Designing a nanobody against a helical face of a Mesorhizobium DUF982 protein

The site on this DUF982 domain-containing protein from Mesorhizobium posed a mixed chemical problem. Its helices displayed methionine, valine, tryptophan and phenylalanine side chains close to several glutamates, so a binder had to cover a greasy surface while leaving the neighboring charges either solvated or paired. All structures and binding effects described here were predicted by computation, and none was measured.

Target sequence: MKTKRPGIRNGVSHVEGAAEELMAWDTKGPKWTKAVQSCVDAFEGRASPQEVREAFEAAAKEANVYLSPE

Starting nanobody: QVQLQESGGGLEQAGDSLRLSCAASGLTSNALIDGWFRQAPGKEREFVAYIVARSGYTYYTNSVKGRFTISRDNAKNTVYLQMNSLKPEDTAVYYCARLDSDRDSDSRRIPDYWGQGTQVTVSS

The two are predicted to dock like this:
């Protein structure tokens, strides 16, 4: 199930959307750092979209950005 | 350690084109992602486009897709935003941003750098 969120588009599971959101967030803690690294790794063929999604969800929780399960 | 400076902003008429530049200076930088954001008066800053430094992959917000093109000149360490078919809605201060890798740190950090902004005004 998809959820609506400010700054999150349909298909956030895509690496592109995750990177867009991460760049815009003001909260840049350890989970954010790992999520950005996962996006870069995925762009370079070293990480899967699933790994990016998991890291992005952790960063969203760290930043108090609500996500529902997909 | 990295300084970003935008240039190329100005006053244009709807339908015109404009190219913004973002020059990075300072000590050696290992760019991960370069991007452009914009902020119109009274609105929140919004994403425009980014480019992944190593792969060249680009991504755009829907409202500029097909009109704007982000590019990077690695030799000059400069990022460009080509803006075609300008609309009054594109009026904003445009900021470049870079997510960088600190290769010499004991910690794996991703510092982000932001320019001071360049004004783009599009009249009908």
């Amino acid at each position: 199930m998809k959820t609506k969120r400010p700054g999150i588009r349909n298909g956030v599971s895509h690496v592109e959307g995750a990177a867009e959101e991460l760049m815009a967030w003001d909260t840049k803690g350890p989970k954010w750092t790992k999520a950005v690294q996962s996006c870069v790794d995925a762009f370079e063929g070293r990480a899967s979209p699933q790994e990016v999604r998991e890291a992005f969800e952790a960063a969203a929780k760290e930043a108090n950005v609500y996500l529902s399960p997909e | 350690q990295v300084q970003l400076q935008e240039s190329g902003g100005g006053l244009e008429q709807a339908g015109d084109s404009l190219r913004l530049s973002c020059a990075a200076s300072g000590l050696t930088s290992n760019a991960l992602i370069d991007g452009w954001f914009r902020q119109a008066p009274g609105k929140e800053r919004e994403f425009v486009a980014y480019i992944v430094a190593r792969s060249g992959y680009t991504y755009y917000t829907n409202s500029v897709k097909g009109r704007f093109t982000i590019s990077r000149d690695n030799a000059k360490n400069t990022v460009y935003l080509q803006m075609n078919s300008l609309k009054p809605e594109d009026t904003a201060v445009y900021y470049c941003a870079r997510l960088d890798s600190d290769r010499d740190s004991d910690s794996r950090r991703i510092p982000d750098y932001w320019g001071q902004g360049t004004q783009v005004t599009v009249s009908s």

Numbering is sequential along each chain and follows no antibody scheme. In the starting model, the nanobody's CDR1 lay against target Met23 and Val40, while CDR2 spanned target Glu16, Glu20, Phe43 and Glu44. CDR3 covered the area around target Trp32 and Val36 and formed a salt bridge to Lys28. Each candidate was made from, and compared with, the parent sequence, meaning the best design up to that point. All replacements were in the nanobody.

1. Tyr59→His/Ser101→Arg was favored by the calculation. In CDR2, Tyr59 had rested against target Glu16 and Glu20. Histidine kept the Glu16 contact and hydrogen-bonded to Glu20, a plausible benefit of a compact donor beside a carboxylate. In CDR3, Ser101 had no lasting partner, and arginine only grazed target Gln37. Their separate effects were unknown, and both replacements entered the parent sequence.

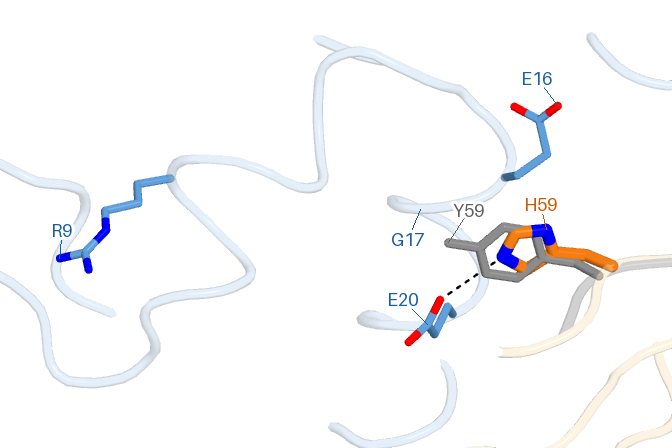
Tyr59→His near target Arg9, Glu16, Gly17 and Glu20, with the old side chain in gray, the new one in orange and target residues in blue. In every panel, a dashed line is a polar contact in that particular model; the text follows the consensus of the predictions, so the two can differ.

2. Arg54→His/His59→Arg/Ile110→Tyr was predicted to be severely damaging. In the parent, Arg54 of CDR2 lay against target Glu44, His59 bonded to Glu20, and Ile110 of CDR3 fitted against Trp32, Thr33 and Val36. The candidate could not be placed reliably, so its contacts were unknown. Tyrosine may have been too bulky for the isoleucine's place, although either CDR2 change could also have contributed.

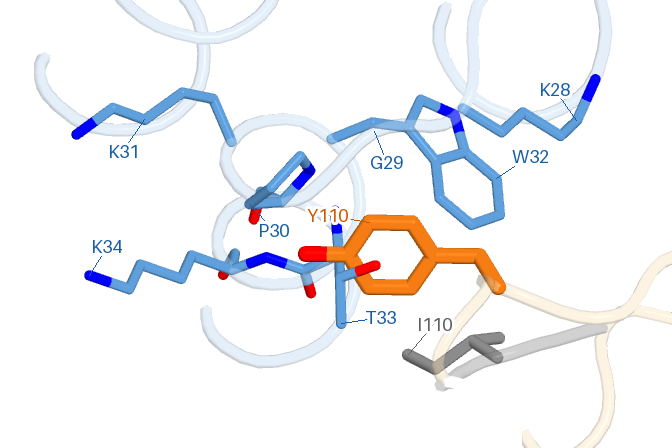
Ile110→Tyr overlaid on the parent's pose, beside the target stretch from Lys28 to Lys34.

3. With Ala97→Val/Asp102→Ser, predicted binding was stronger. Position 97, at the base of CDR3, only brushed target Met23 as either alanine or valine, and position 102 had no persistent contact before or after. The contacts therefore did not explain the gain, though removing a negative charge near an acidic target may have helped. Both replacements were kept.

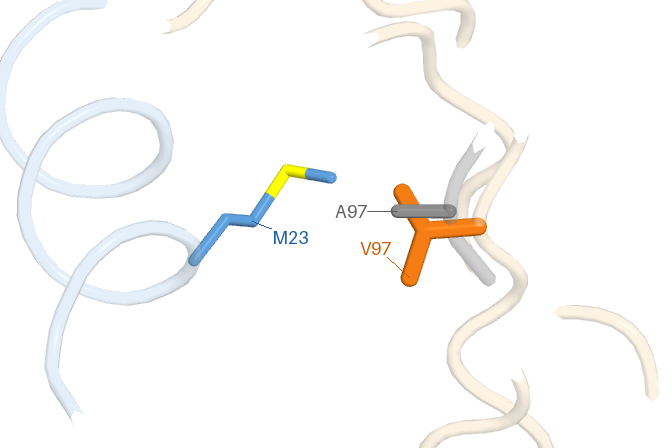
Ala97→Val next to target Met23.

4. Tyr50→Ile/Tyr57→Glu was strongly disfavored by the calculation. Tyr50 of CDR2 had hydrogen-bonded to the backbone of target Glu16 while lying across Ala19, Glu20, Met23 and Phe43. Its neighbor Tyr57 had also bonded to Glu16 and touched Phe43. No dependable complex emerged. Losing both rings and their hydroxyls probably cost a great deal, and the new glutamate may have been repelled by target Glu16.

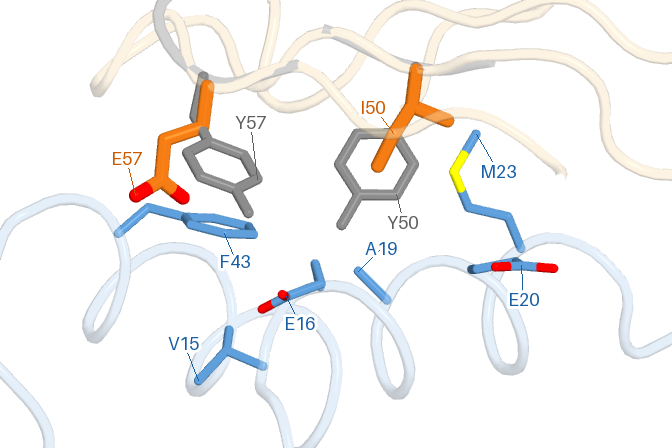
Tyr50→Ile/Tyr57→Glu superimposed on the parent's pose, with target Glu16, Ala19, Glu20, Met23 and Phe43.

5. Leu99→Gln/Arg109→Ser, both in CDR3, was predicted to be very harmful. Leu99 had nestled among target Met23, Trp32 and Val36, whereas Arg109 had only skimmed Thr33. The new binding geometry was uncertain. An amide is costly to bury among nonpolar groups, which made Gln99 a reasonable suspect, but the loss of arginine was not tested separately.

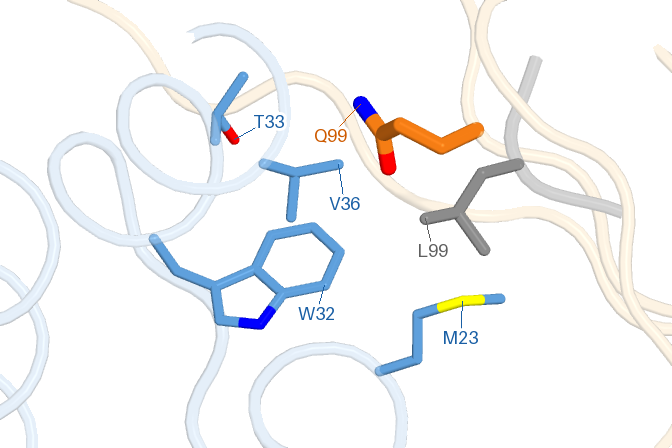
Leu99→Gln among target Met23, Trp32, Thr33 and Val36.

6. For Ser55→Asp/Arg109→Asp, predicted binding was much weaker. Ser55 of CDR2 had made only glancing contact with target Phe43, as had Arg109 with Thr33, yet the candidate had no trustworthy placement. Such light contacts hardly accounted for the loss. One possible cause was the added negative charge facing a glutamate-rich site.

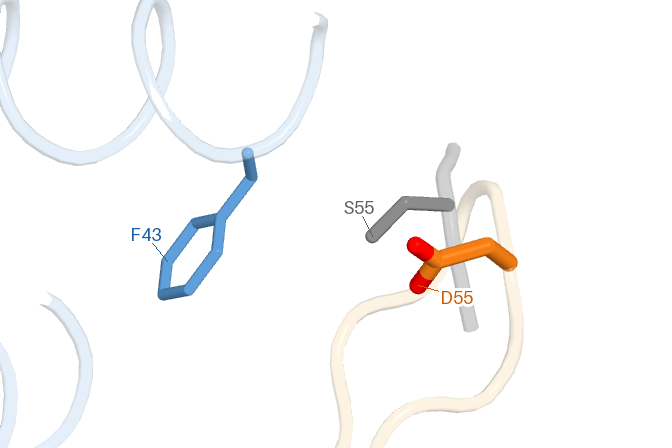
Ser55→Asp beside target Phe43.

7. The calculation heavily disfavored Val52→Ser/Ile110→Gln. In this parent, Val52 of CDR2 leaned on target Phe43, and Ile110 met Trp32, Thr33, Val36 and Gln37. Both branched hydrocarbons became polar side chains, and no convincing arrangement was found. The likely cost was poorer hydrophobic coverage at one or both patches.

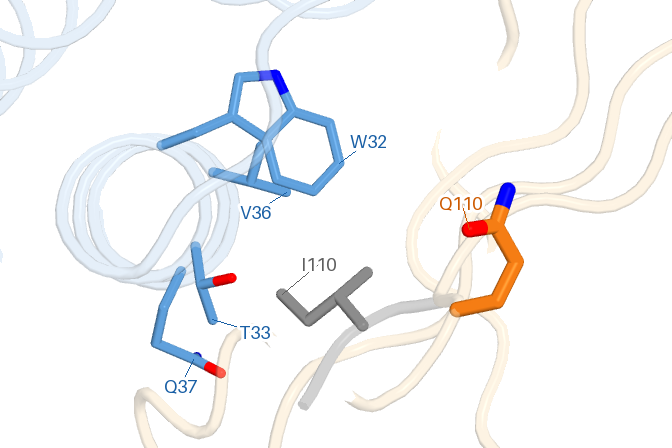
Ile110→Gln laid onto the parent's pose, with target Trp32, Thr33, Val36 and Gln37.

8. Ile33→Ala/Tyr50→Phe/Arg108→Phe was predicted to be highly damaging. Ile33 of CDR1 had bridged target Met23 and Val40, and alanine held neither. Phe50 still met target Ala19, Met23 and Phe43, but it had no hydroxyl for the Glu16 backbone and lost the packing against Glu16 and Glu20. Nanobody Leu99 also came away from target Val36. Position 108 in CDR3 went from a faint touch on target Thr33 to a backbone hydrogen bond, apparently too little to compensate.

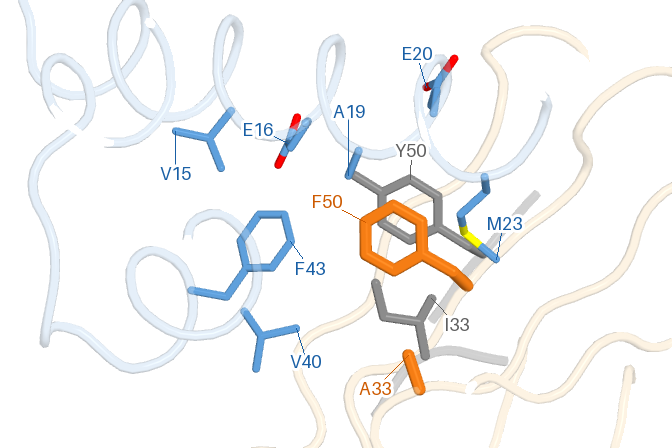
Tyr50→Phe and Ile33→Ala with target Glu16, Ala19, Glu20, Met23, Val40 and Phe43.

9. Ile33→Thr/Gly35→Arg/Tyr57→Phe gave far weaker predicted binding. With no reliable model of the complex, the only clues came from the parent. Threonine put a polar group where Ile33 had met target Met23 and Val40, and phenylalanine removed the hydroxyl with which Tyr57 could bond to Glu16. Gly35 in CDR1 had no stable target contact, but arginine there might have crowded its neighbors.

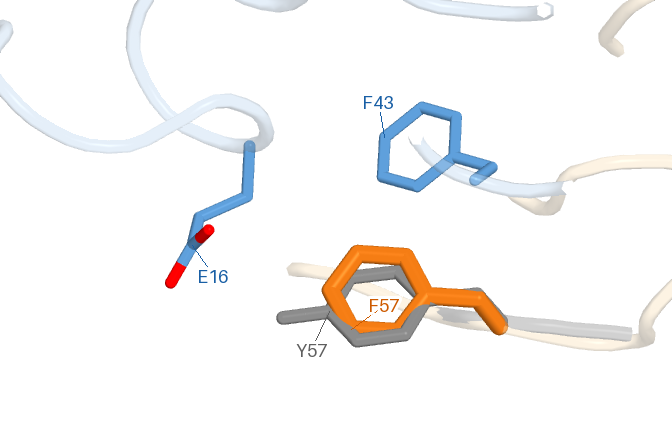
Tyr57→Phe overlaid on the parent's pose near target Glu16 and Phe43.

10. Ile33→Met/Val52→Ile/Arg101→Leu was disfavored by the calculation. Met33 preserved the contacts with target Met23 and Val40, and Ile52 stayed on Phe43. Arg101, however, had come to hydrogen-bond with target Gln37 in this parent, and leucine found no partner. That lost bond was the most visible explanation, although the more flexible methionine could also have carried a cost.

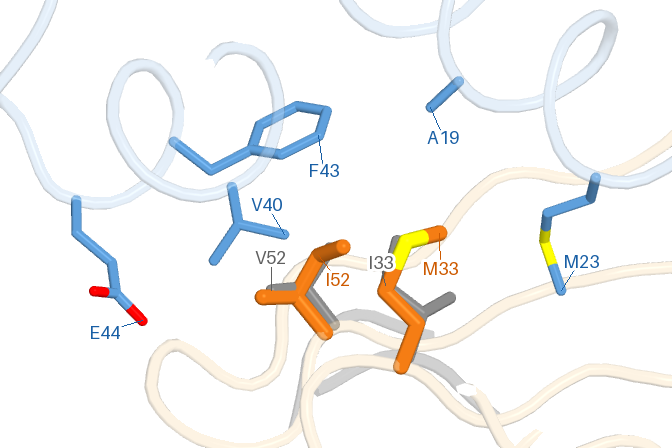
Ile33→Met and Val52→Ile with target Ala19, Met23, Val40, Phe43 and Glu44.

11. Ile33→Asp/Tyr50→Phe was predicted to be severely harmful. Aspartate brought a charge to the position that had covered target Met23 and Val40, where shedding its water would be expensive. Phenylalanine again lacked the donor for the target's Glu16 backbone. Either could explain why the nanobody had no well-defined position on the target.

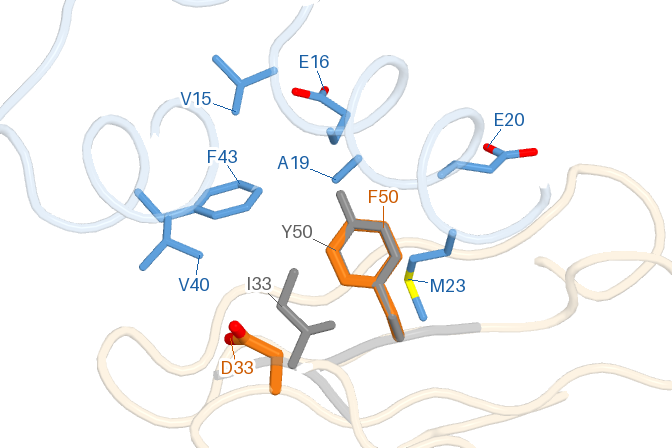
Tyr50→Phe and Ile33→Asp superimposed on the parent's pose, with target Glu16, Glu20, Met23, Val40 and Phe43.

12. With Ser55→Lys/Asp112→Glu, predicted binding was weaker. Lys55 reached target Glu44, and Glu112 in CDR3 retained the salt bridge that aspartate had made with target Lys28. Elsewhere, nanobody Arg101 traded its hydrogen bond to Gln37 for a salt bridge with Glu44, and Leu99 lost contact with target Met23 and Val36. This suggested that extra charge pairing did not repay looser packing at the center.

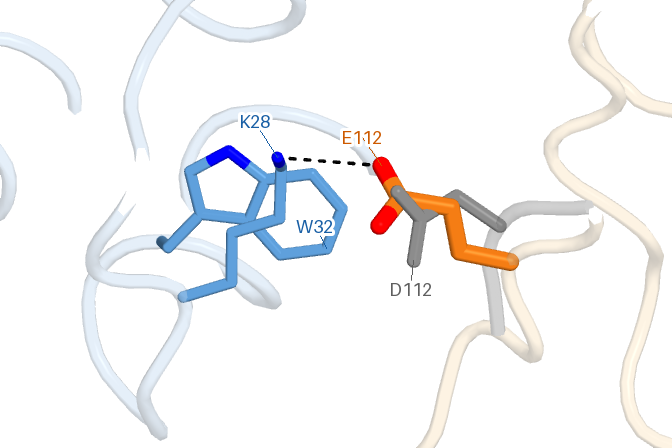
Asp112→Glu beside target Lys28 and Trp32.

13. Ser55→Ile/Ile110→Tyr was strongly disfavored by the calculation. Ser55 had scarcely reached target Phe43, while Ile110 had sat against Trp32, Thr33, Val36 and Gln37. The new contacts could not be established. A hydrophobic residue near Phe43 seemed chemically reasonable, so suspicion fell on Tyr110, shared with candidate 2, though neither candidate isolated it.

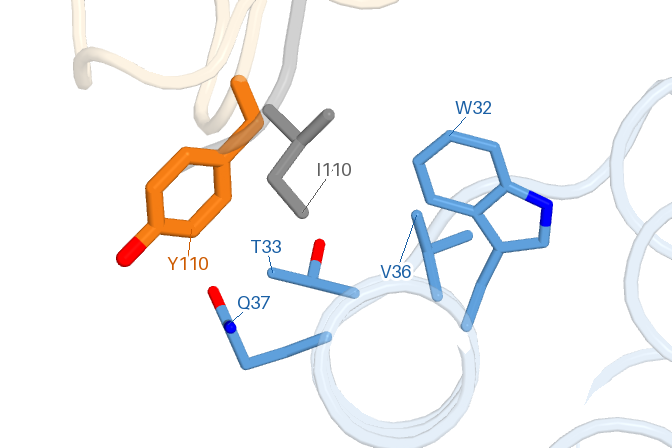
Ile110→Tyr laid onto the parent's pose, with target Trp32, Thr33, Val36 and Gln37.

14. Tyr50→Gly/Ser55→Asn was predicted to be very damaging. Glycine removed the whole side chain that had bonded to the target's Glu16 backbone and covered Ala19, Glu20, Met23 and Phe43, and no credible complex remained. The resulting gap probably mattered more than the change at position 55, which had only brushed Phe43.

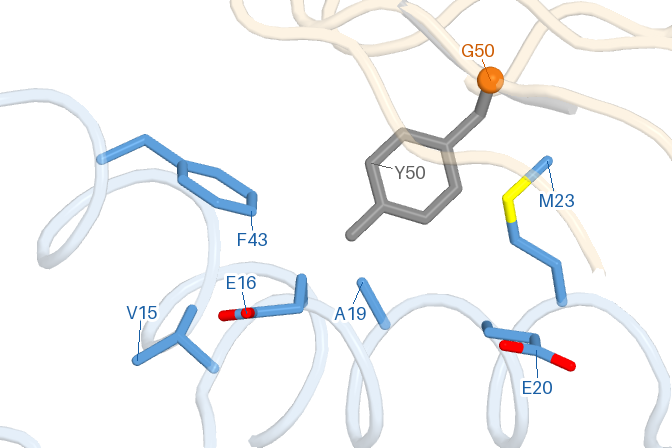
Tyr50→Gly overlaid on the parent's pose, with target Glu16, Ala19, Glu20, Met23 and Phe43.

15. Arg54→Ser/Ser55→Met was predicted to be advantageous. Ser54 replaced the arginine's salt bridge to target Glu44 with a hydrogen bond, and Met55 turned a marginal touch on Phe43 into real packing. Methionine adapts well to aromatic rings, so the pair may have buried more nonpolar surface while still giving the carboxylate a partner. Both replacements were carried forward.

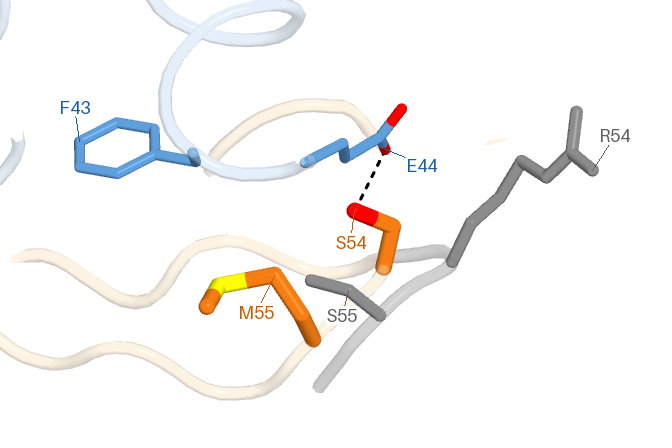
Arg54→Ser/Ser55→Met with target Phe43 and Glu44.

16. Val52→Ile/Asp106→Gly/Pro111→Ser was predicted to be helpful. Ile52 lay on target Phe43 as valine had, CDR3 positions 106 and 111 made no lasting contact before or after, and nanobody Tyr50 lost its packing against Glu16. These contacts offered no clear explanation. A fuller fit at Phe43, less negative charge or altered loop flexibility were all possible. Ile52 had also appeared in the disfavored candidate 10, so it could not be credited alone. All three joined the parent sequence.

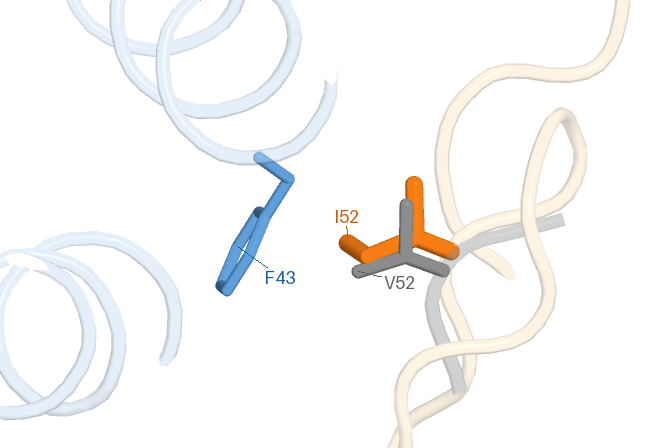
Val52→Ile against target Phe43.

17. For His59→Asn/Ile110→Trp, predicted binding was much weaker. His59 had touched target Glu16 and bonded to Glu20, and Ile110 had fitted against Trp32, Thr33 and Val36. The candidate's orientation was unresolved. The large indole may have overfilled the isoleucine's space, and asparagine may have been too short to reach Glu20.

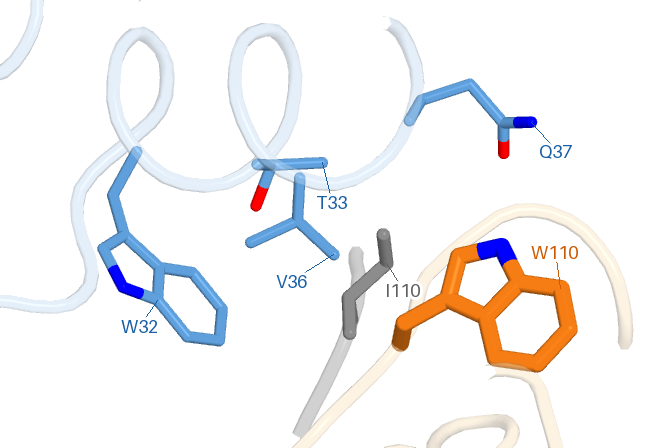
Ile110→Trp superimposed on the parent's pose, with target Trp32, Thr33, Val36 and Gln37.

The best design overall was candidate 16, which had a confidently modelled interface and was strongly favored over the start by the calculation. It carried Val52→Ile/Arg54→Ser/Ser55→Met/Tyr59→His in CDR2 and Ala97→Val/Ser101→Arg/Asp102→Ser/Asp106→Gly/Pro111→Ser in CDR3.

Final nanobody: QVQLQESGGGLEQAGDSLRLSCAASGLTSNALIDGWFRQAPGKEREFVAYIIASMGYTHYTNSVKGRFTISRDNAKNTVYLQMNSLKPEDTAVYYCVRLDRSRDSGSRRISDYWGQGTQVTVSS

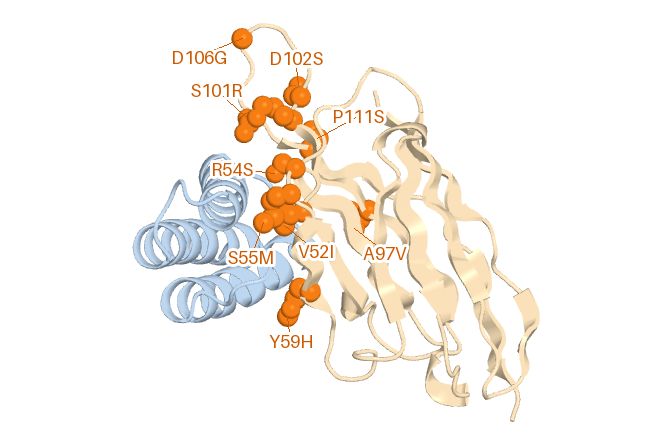
The whole final complex, with the target in pale blue, the nanobody in pale orange and the side chains that differ from the start as orange spheres.

For this target, the predictions favored a center of medium-sized aliphatic side chains: nanobody Ile33 on target Met23 and Val40, Leu99 on Met23, Trp32 and Val36, and Ile110 on Trp32, Thr33 and Val36. Nanobody Ile52 and Met55 covered target Phe43, while framework Phe37 met Met23 and Ala24, and Phe47 met Glu20.

Around that center, the preferred designs supplied hydrogen-bonding side chains: nanobody Tyr50 for the backbone of target Glu16, Tyr57 for Glu16, His59 for Glu20, Ser54 for Glu44 and Arg101 for Gln37. Neutral donors could serve the glutamates, while nanobody Asp112 kept its salt bridge with target Lys28.

The calculation disfavored candidates with small or polar residues in the aliphatic center, aromatic rings at position 110, either tyrosine at 50 or 57 replaced, or extra acidic residues. Because replacements always came in groups, these preferences were inferred from recurring patterns and were not established one position at a time.